Mutating a minibinder against a nucleotidyl transferase domain protein

The target is a polymerase nucleotidyl transferase domain-containing protein from Clostridiaceae, and the sequence used here may be a single domain of it. The binding site spans a long helical stretch rich in leucine and arginine, a strand with its adjoining loop, and a tryptophan on another helix.

Target sequence: MDRVKLSDCTLNLSNLKNIICIGTFGSYNEDCFDKNRSDIDIMILSIKELEWADELEIEDYLVRILQNHFQHDNIHLTFINGFVYPFGELLINSNDKIIILKEKYLDYILGYSTFKRDREYLEIIREENLKNLKEYRNGLL

Starting binder, 86 residues: MNVEEMIDKVEELVGIADEVVDDEEMSVEEMKEKLQKIKDIYFYVRKNYDKDDEEVNRYYKALIKIAKFEIGFVTFLIDEKKEEEN

Folding the sequences together gives this model.
Amino acid sequence: MDRVKLSDCTLNLSNLKNIICIGTFGSYNEDCFDKNRSDIDIMILSIKELEWADELEIEDYLVRILQNHFQHDNIHLTFINGFVYPFGELLINSNDKIIILKEKYLDYILGYSTFKRDREYLEIIREENLKNLKEYRNGLL
Amino acid sequence: MNVEEMIDKVEELVGIADEVVDDEEMSVEEMKEKLQKIKDIYFYVRKNYDKDDEEVNRYYKALIKIAKFEIGFVTFLIDEKKEEEN
């Protein structure tokens, strides 16, 4: 009943440059949420892939504020840019969002609707990722 | 956490995802439990990598992208399973 909403959180938007929107996803939006062991999953959509330093600054800002806002230590931030299944769909369908750059958000929704995402396509991407992981392991030897 | 340790964690995470991929009879509830373990490992890596080591940072960026994809892929499999149950 009385789950705290992300949209009720006051954020300093000057600390969120290049961020299109922020939204909850996962178990927090479901009946199975368990305050004692569940995380609160927050998705962060940016205009572009952020530099590592920029991502860290945003993370430092958000984690502290959201931990206090939700009264919950396990705040998990997931940064995305571009069309990433299923994170893009989860963000679009999230019922608890803060939209920062409205025009960019609308462009994202329209672009995502035409983005190809079926099991065969995802399996191809996965195989390439697993190949790269093996190469990283082999490079240590 | 150094590069080898990060690779160990991402390989562990992939192994858990493979359990979901390889077991077509796994229940949605068990798939969700596996997804939570995958997420826990993902955030453990994010919290514990050696931020001051430039080589670690380069590997971290690549490895975390793989971990993010695994979270998304298992989520996709869960959604697919839910549709079959309806």

Every structure below, and every gain, loss or neutral effect, is a computational estimate rather than a measurement. The binder has three helices. The first lies along target residues Arg126 to Leu140, the second meets the target strand around His76, and the third reaches the target's Trp52, Phe87 and the stretch from Arg119 to Tyr136. Mutations always refer to the binder. Each mutant is made from and compared with the template, the best design so far, and only a favorable mutant replaces it.

The first mutant, V3A with I7V, is computed to be neutral. Both smaller side chains on the first helix still reach target Leu140. Val7 loses target Tyr136, while binder Glu55 and Tyr59 replace Glu4 against Leu140, which may compensate. The starting design remains the template.

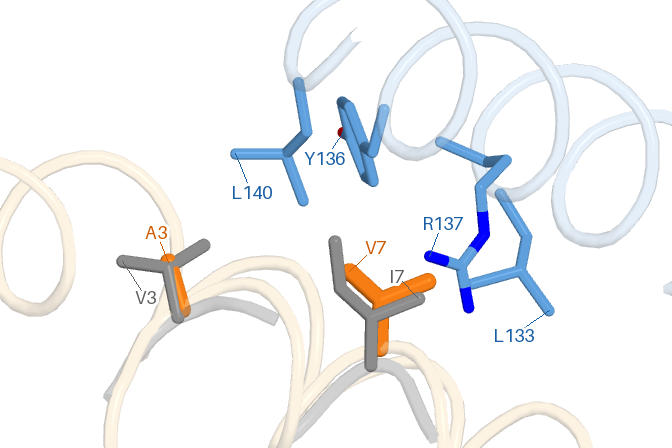
I7V and V3A are shown near target Tyr136, Arg137 and Leu140, with old side chains in gray, new ones in orange and target residues in blue. In every panel, a dashed line is a polar contact in that particular model; some don't hold up in repeat predictions, and the text doesn't count them.

Y42W, L63W, F76L and E80Y together are computed to be strongly unfavorable. In the template, Leu63 touches target Tyr136, Phe76 rests on target Tyr85, Arg119 and Leu122, and Glu80 forms a salt bridge with that arginine. The mutant cannot be placed reliably on the target, so crowding, lost packing and lost charge all remain possible causes.

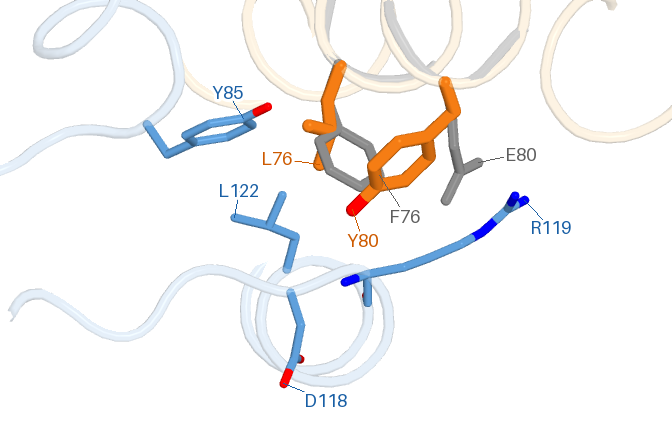
F76L and E80Y are laid onto the template's pose beside target Tyr85, Arg119 and Leu122.

Combining E11V, Y49A, K51A and F73D is computed to be highly unfavorable, and no dependable binding mode emerges. The mutations remove the side chains that pair with target Arg137 and touch target Trp52 from positions 11 and 49. They also replace a ring lying on target Leu122, Glu123 and Arg126 with a carboxylate, which Glu123 could repel.

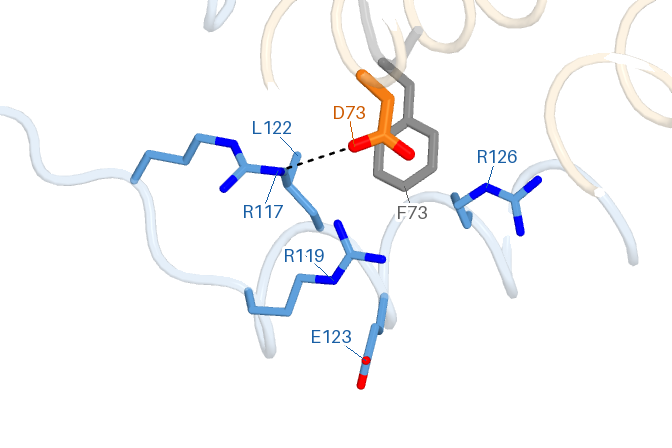
F73D is shown with target Leu122, Glu123 and Arg126.

For D18N with K47R, the computed effect is neutral. Binder residue 18 trades its salt bridge to target Arg126 for a hydrogen bond. Arg47 reaches target Asp39 and His76, where the lysine had no lasting partner. The changes may cancel, or these polar contacts may add little because water competes for them.

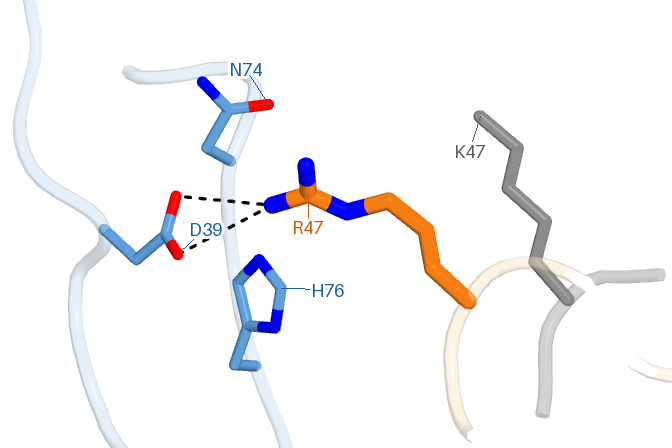
K47R is shown with target Asp39, Asn74 and His76.

The pair L63F and E80K is computed to be very unfavorable, leaving the binder's placement uncertain. Lys80 puts a positive charge where glutamate paired with target Arg119, and Phe63 adds bulk beside target Tyr136. Either could be responsible.

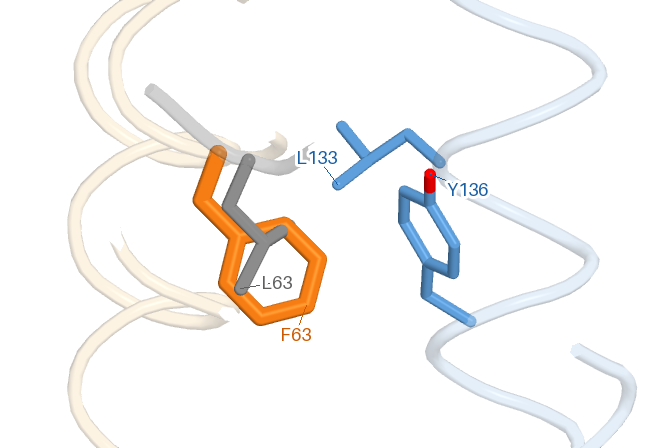
L63F is shown beside target Leu133 and Tyr136.

Y49P with K68L is computed to be favorable. In the binder's loop, Pro49 keeps the contact that tyrosine made with target Trp52. On the third helix, Lys68 had a hydrogen bond to the backbone of target Phe79, whereas Leu68 lies against target Thr78 and Phe87. A nonpolar side chain plausibly suits this patch because it can be covered without stripping water from a charge, although the stiffer proline may help too. Both mutations enter the template.

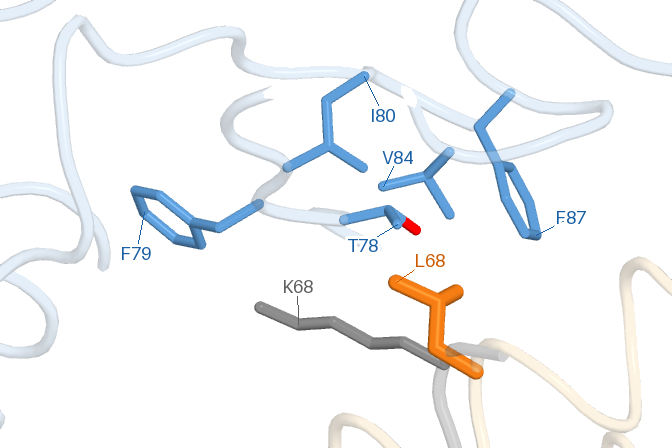
K68L is shown among target Thr78, Phe79 and Phe87.

On this template, V14A with E80R is computed to be unfavorable. Ala14 hardly reaches target Leu130, which valine covered, and Arg80 gives up the salt bridge to target Arg119 without finding another partner. Binder Ile7 and Ile66 also lose contact with target Leu140 and Leu133, respectively, suggesting a looser fit along the helix.

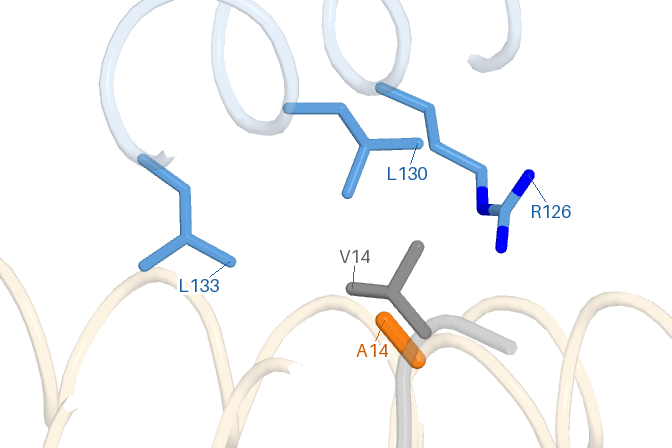
V14A is shown near target Arg126, Leu130 and Leu133.

The mutant carrying I7L, F43N, R46K and K61V is computed to be favorable. Leu7 keeps the same target neighbors as isoleucine. On the second helix, packing gives way to hydrogen bonding: Asn43 bonds to target His76, and Lys46 bonds to both His76 and the backbone of target Leu77, where arginine had leaned on target Phe79. Val61 loses a hydrogen bond to the backbone of target Leu50 but stays against target Glu49 and Trp52. Polar partners for the strand and a nonpolar one for the tryptophan may explain the gain, though no single mutation can be credited. All four are carried forward.

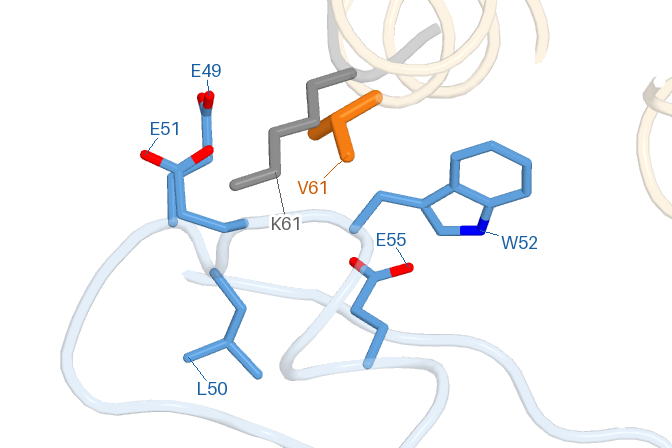
K61V is shown with target Glu49, Leu50 and Trp52.

L7M, E11W, G72W and T75V are jointly computed to be strongly unfavorable. Met7 keeps its neighbors and Val75 makes no lasting contact, while Trp11 sacrifices a salt bridge to target Arg137. Trp72 presses against target Tyr85, Pro86, Glu89 and Leu90, where glycine took up almost no room. The binder shifts, losing hydrogen bonds to the target strand, so the added bulk may be displacing it.

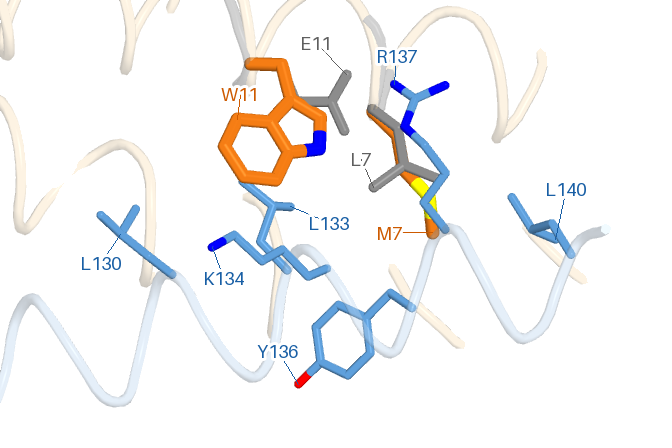
L7M and E11W are shown near target Leu133, Lys134 and Arg137, with the old binder laid onto the new pose.

V56Y, Y59F, F69I and G72Y are computed to be strongly unfavorable as a group, with no trustworthy arrangement of the complex. The template's Phe69 spans target Leu122, Ile125 and Arg126, which isoleucine may cover poorly. Tyr72 again puts a large ring in place of glycine, though the other mutations prevent a firm attribution.

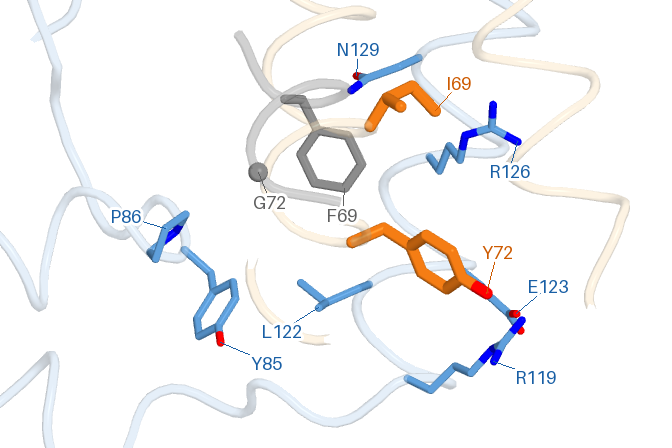
F69I and G72Y are laid onto the template's pose near target Tyr85, Pro86, Leu122 and Arg126.

The set V10M, Y59F, D79E and E80K is computed to be highly unfavorable. Met10 retains target Leu133, and Phe59 touches target Leu140 as well as Tyr136. At the end of the third helix, however, the hydrogen bond to target Tyr85 and the salt bridge to target Arg119 both disappear, and the binder moves. The extra packing apparently cannot make up for the lost polar links.

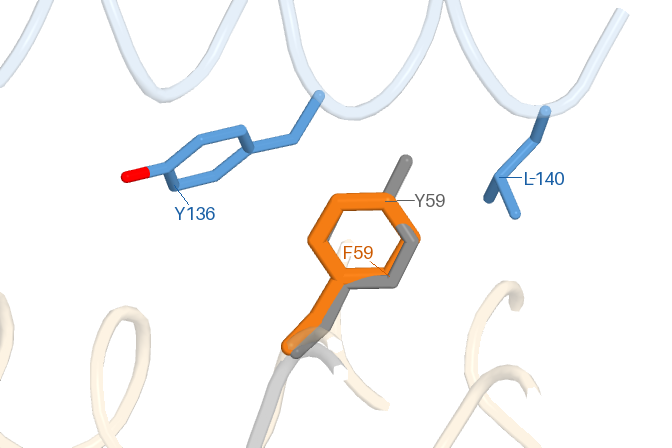
Y59F is shown with target Tyr136 and Leu140, with the old binder laid onto the new pose.

Y60L with I66V is computed to be very unfavorable. Leu60 still touches target Trp52, but binder Val56 no longer does, and Val66 keeps target Asn129 while losing Leu133. Both replacements are hydrophobic yet smaller, which suggests that size and shape matter here.

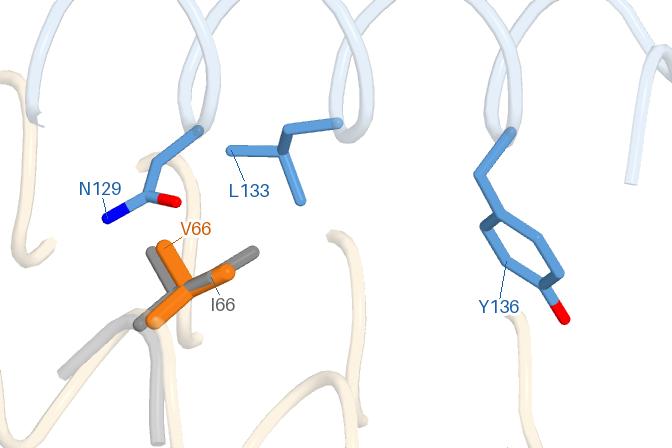
I66V is shown beside target Asn129, Leu133 and Tyr136.

The effect of E4K with V61K is computed to be unfavorable. Lys4 loses the salt bridge to target Arg137. Lys61 forms new ones with target Glu55 and Glu59, as does binder Lys46 with target Asp39 and Asp41, but hydrogen bonds to the strand are lost and binder Pro49 leaves target Trp52. Adding salt bridges need not improve a design when other contacts pay for them.

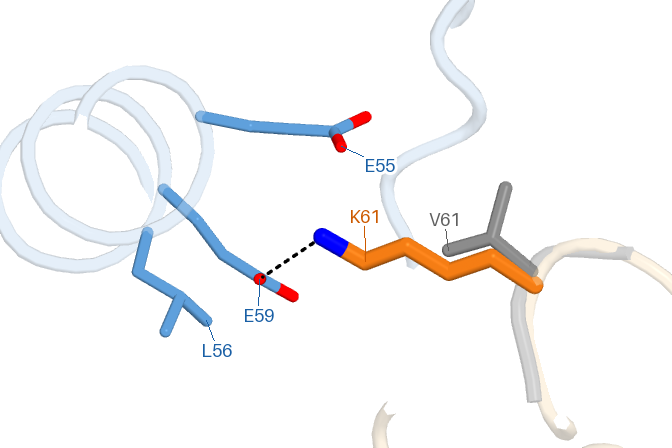
V61K is shown near target Glu55, Leu56 and Glu59, with the old binder laid onto the new pose.

N57W with Y60L is computed to be strongly unfavorable. Both original side chains rest on target Trp52, and neither replacement holds a steady contact with the target. Binder Pro49 and Lys51 lose the tryptophan as well, so the cluster around it seems to come apart.

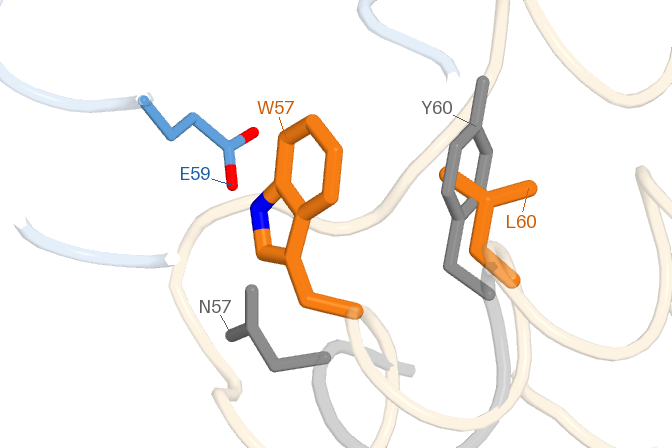
N57W and Y60L are shown with target Glu59, with the old binder laid onto the new pose.

Together, E11D, N43Y, L68K and I71L are computed to be unfavorable. The shorter Asp11 keeps the salt bridge to target Arg137 but loses target Leu133. Tyr43 leans on target His76 and moves its hydrogen bond to target Asp41. Lys68 regains the backbone of target Phe79, and both it and Leu71 touch target Phe87. The result fits a preference for leucine at binder position 68 without isolating it.

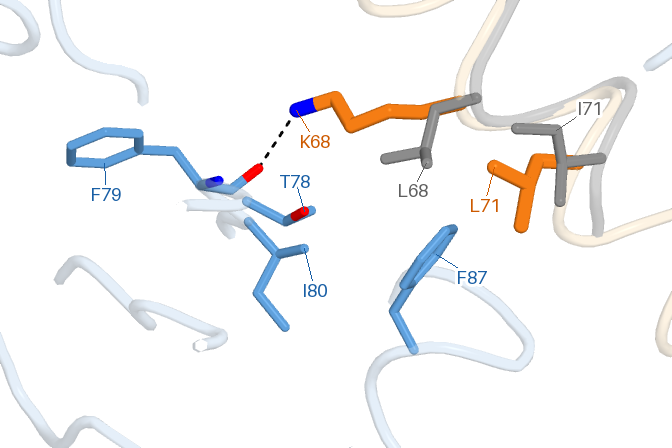
L68K and I71L are shown with target Thr78, Phe79 and Phe87.

The mutant with A17E, L68I, F73Y and F76A is computed to be highly unfavorable, and where it would sit is unclear. Ala76 removes a ring that covers target Tyr85, Asp118, Arg119 and Leu122 in the template, a likely cost. The new charge near target Arg126 at position 17, the altered branching at 68 and the added hydroxyl at 73 could also contribute.

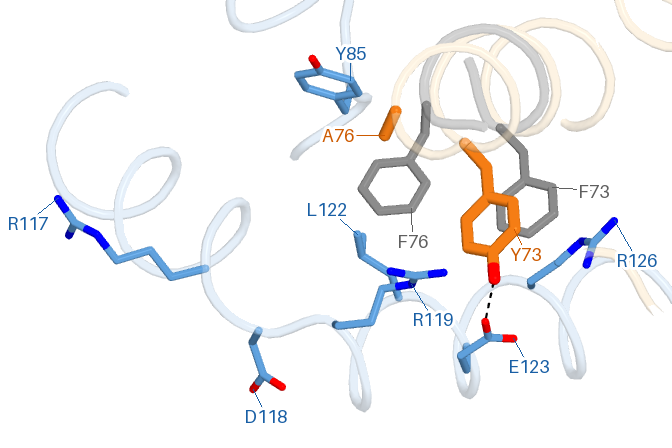
F73Y and F76A are shown near target Tyr85, Arg119, Leu122 and Glu123.

V3A with V21I is computed to be favorable. Ile21 settles against target Arg126, which valine only grazed, and Ala3 stays on target Leu140. Binder Glu55 and Tyr59 also gain Leu140, and Leu7 gains target Leu133, while binder Leu63 and Lys65 lose packing against target Tyr136 and Glu49, respectively. Since V3A was earlier part of a neutral pair, the longer reach of isoleucine is a reasonable explanation, but that pair had a different partner mutation and template. Both mutations are kept.

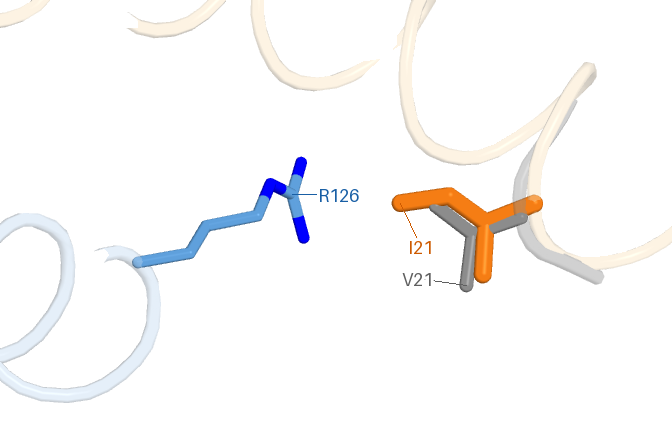
V21I is shown beside target Arg126.

K46R with Y60E is computed to be very unfavorable. Arg46 exchanges the hydrogen bonds to target His76 and Leu77 for a salt bridge with target Glu59. Glu60 scarcely meets target Trp52, and binder Pro49 loses it too. A carboxylate is probably a poor substitute for a ring against this broad aromatic surface.

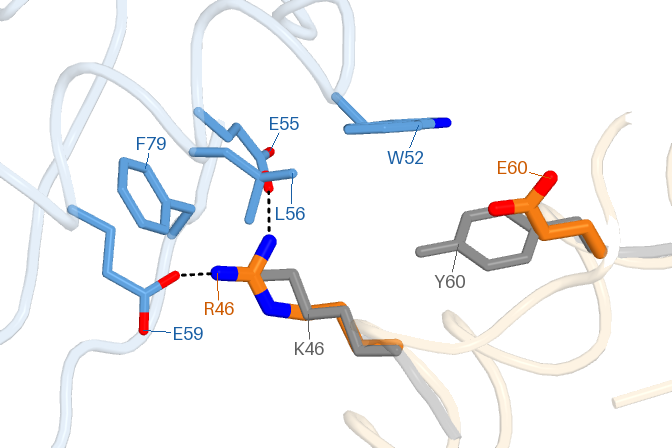
K46R and Y60E are shown near target Trp52, Glu55 and Glu59, with the old binder laid onto the new pose.

Pairing Y60R with I71Q is computed to be strongly unfavorable. Arg60 and Gln71 keep their respective target partners, Trp52 and Phe87, although binder Val56 loses the tryptophan. So small a change in contacts hardly explains the size of the effect, which may reflect the cost of burying polar groups.

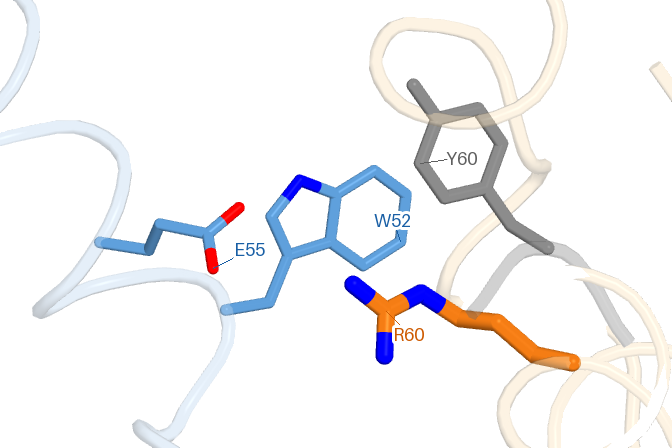
Y60R is shown with target Trp52 and Glu55.

The best design is therefore the template carrying V3A, I7L, V21I, F43N, R46K, Y49P, K61V and K68L. Relative to the starting binder, these mutations are together computed to be strongly favorable, and the interface is predicted with confidence.

Final binder: MNAEEMLDKVEELVGIADEVIDDEEMSVEEMKEKLQKIKDIYNYVKKNPDKDDEEVNRYYVALIKIALFEIGFVTFLIDEKKEEEN

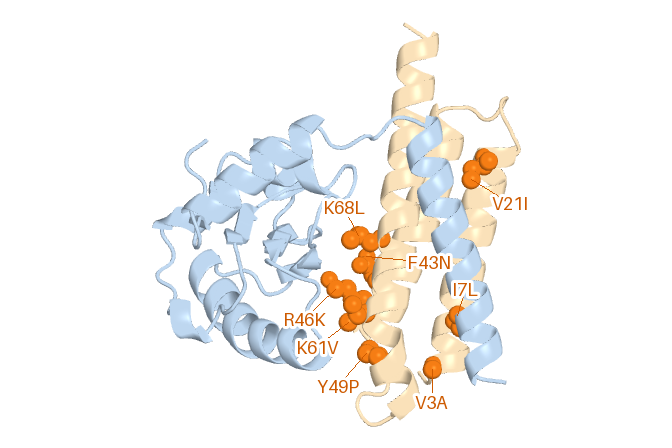
The final complex is shown with the target in pale blue, the binder in pale orange and the side chains that differ from the start as orange spheres.

Because every mutant combines mutations, preferences at single positions are inferences. The predictions favor a binder that surrounds target Trp52 with an aromatic Tyr60 and compact neighbors such as Pro49, Val56, Asn57 and Val61, and that meets target Phe87 with aliphatic Leu68 and Ile71. Along the target's long helical stretch, they favor phenylalanines at binder positions 69, 73 and 76 around target Leu122, with aliphatic side chains at 7, 10, 14, 21 and 66 covering the surface beyond. The favored polar contacts are specific: binder Asn43 and Lys46 hydrogen bond to the strand, Glu4 and Glu11 pair with target Arg137, and Glu80 pairs with target Arg119. The predictions argue against replacing binder Tyr60 with leucine or a charged residue, shrinking those phenylalanines, placing large rings at positions 63 or 72, and putting positive charges opposite the target's arginines.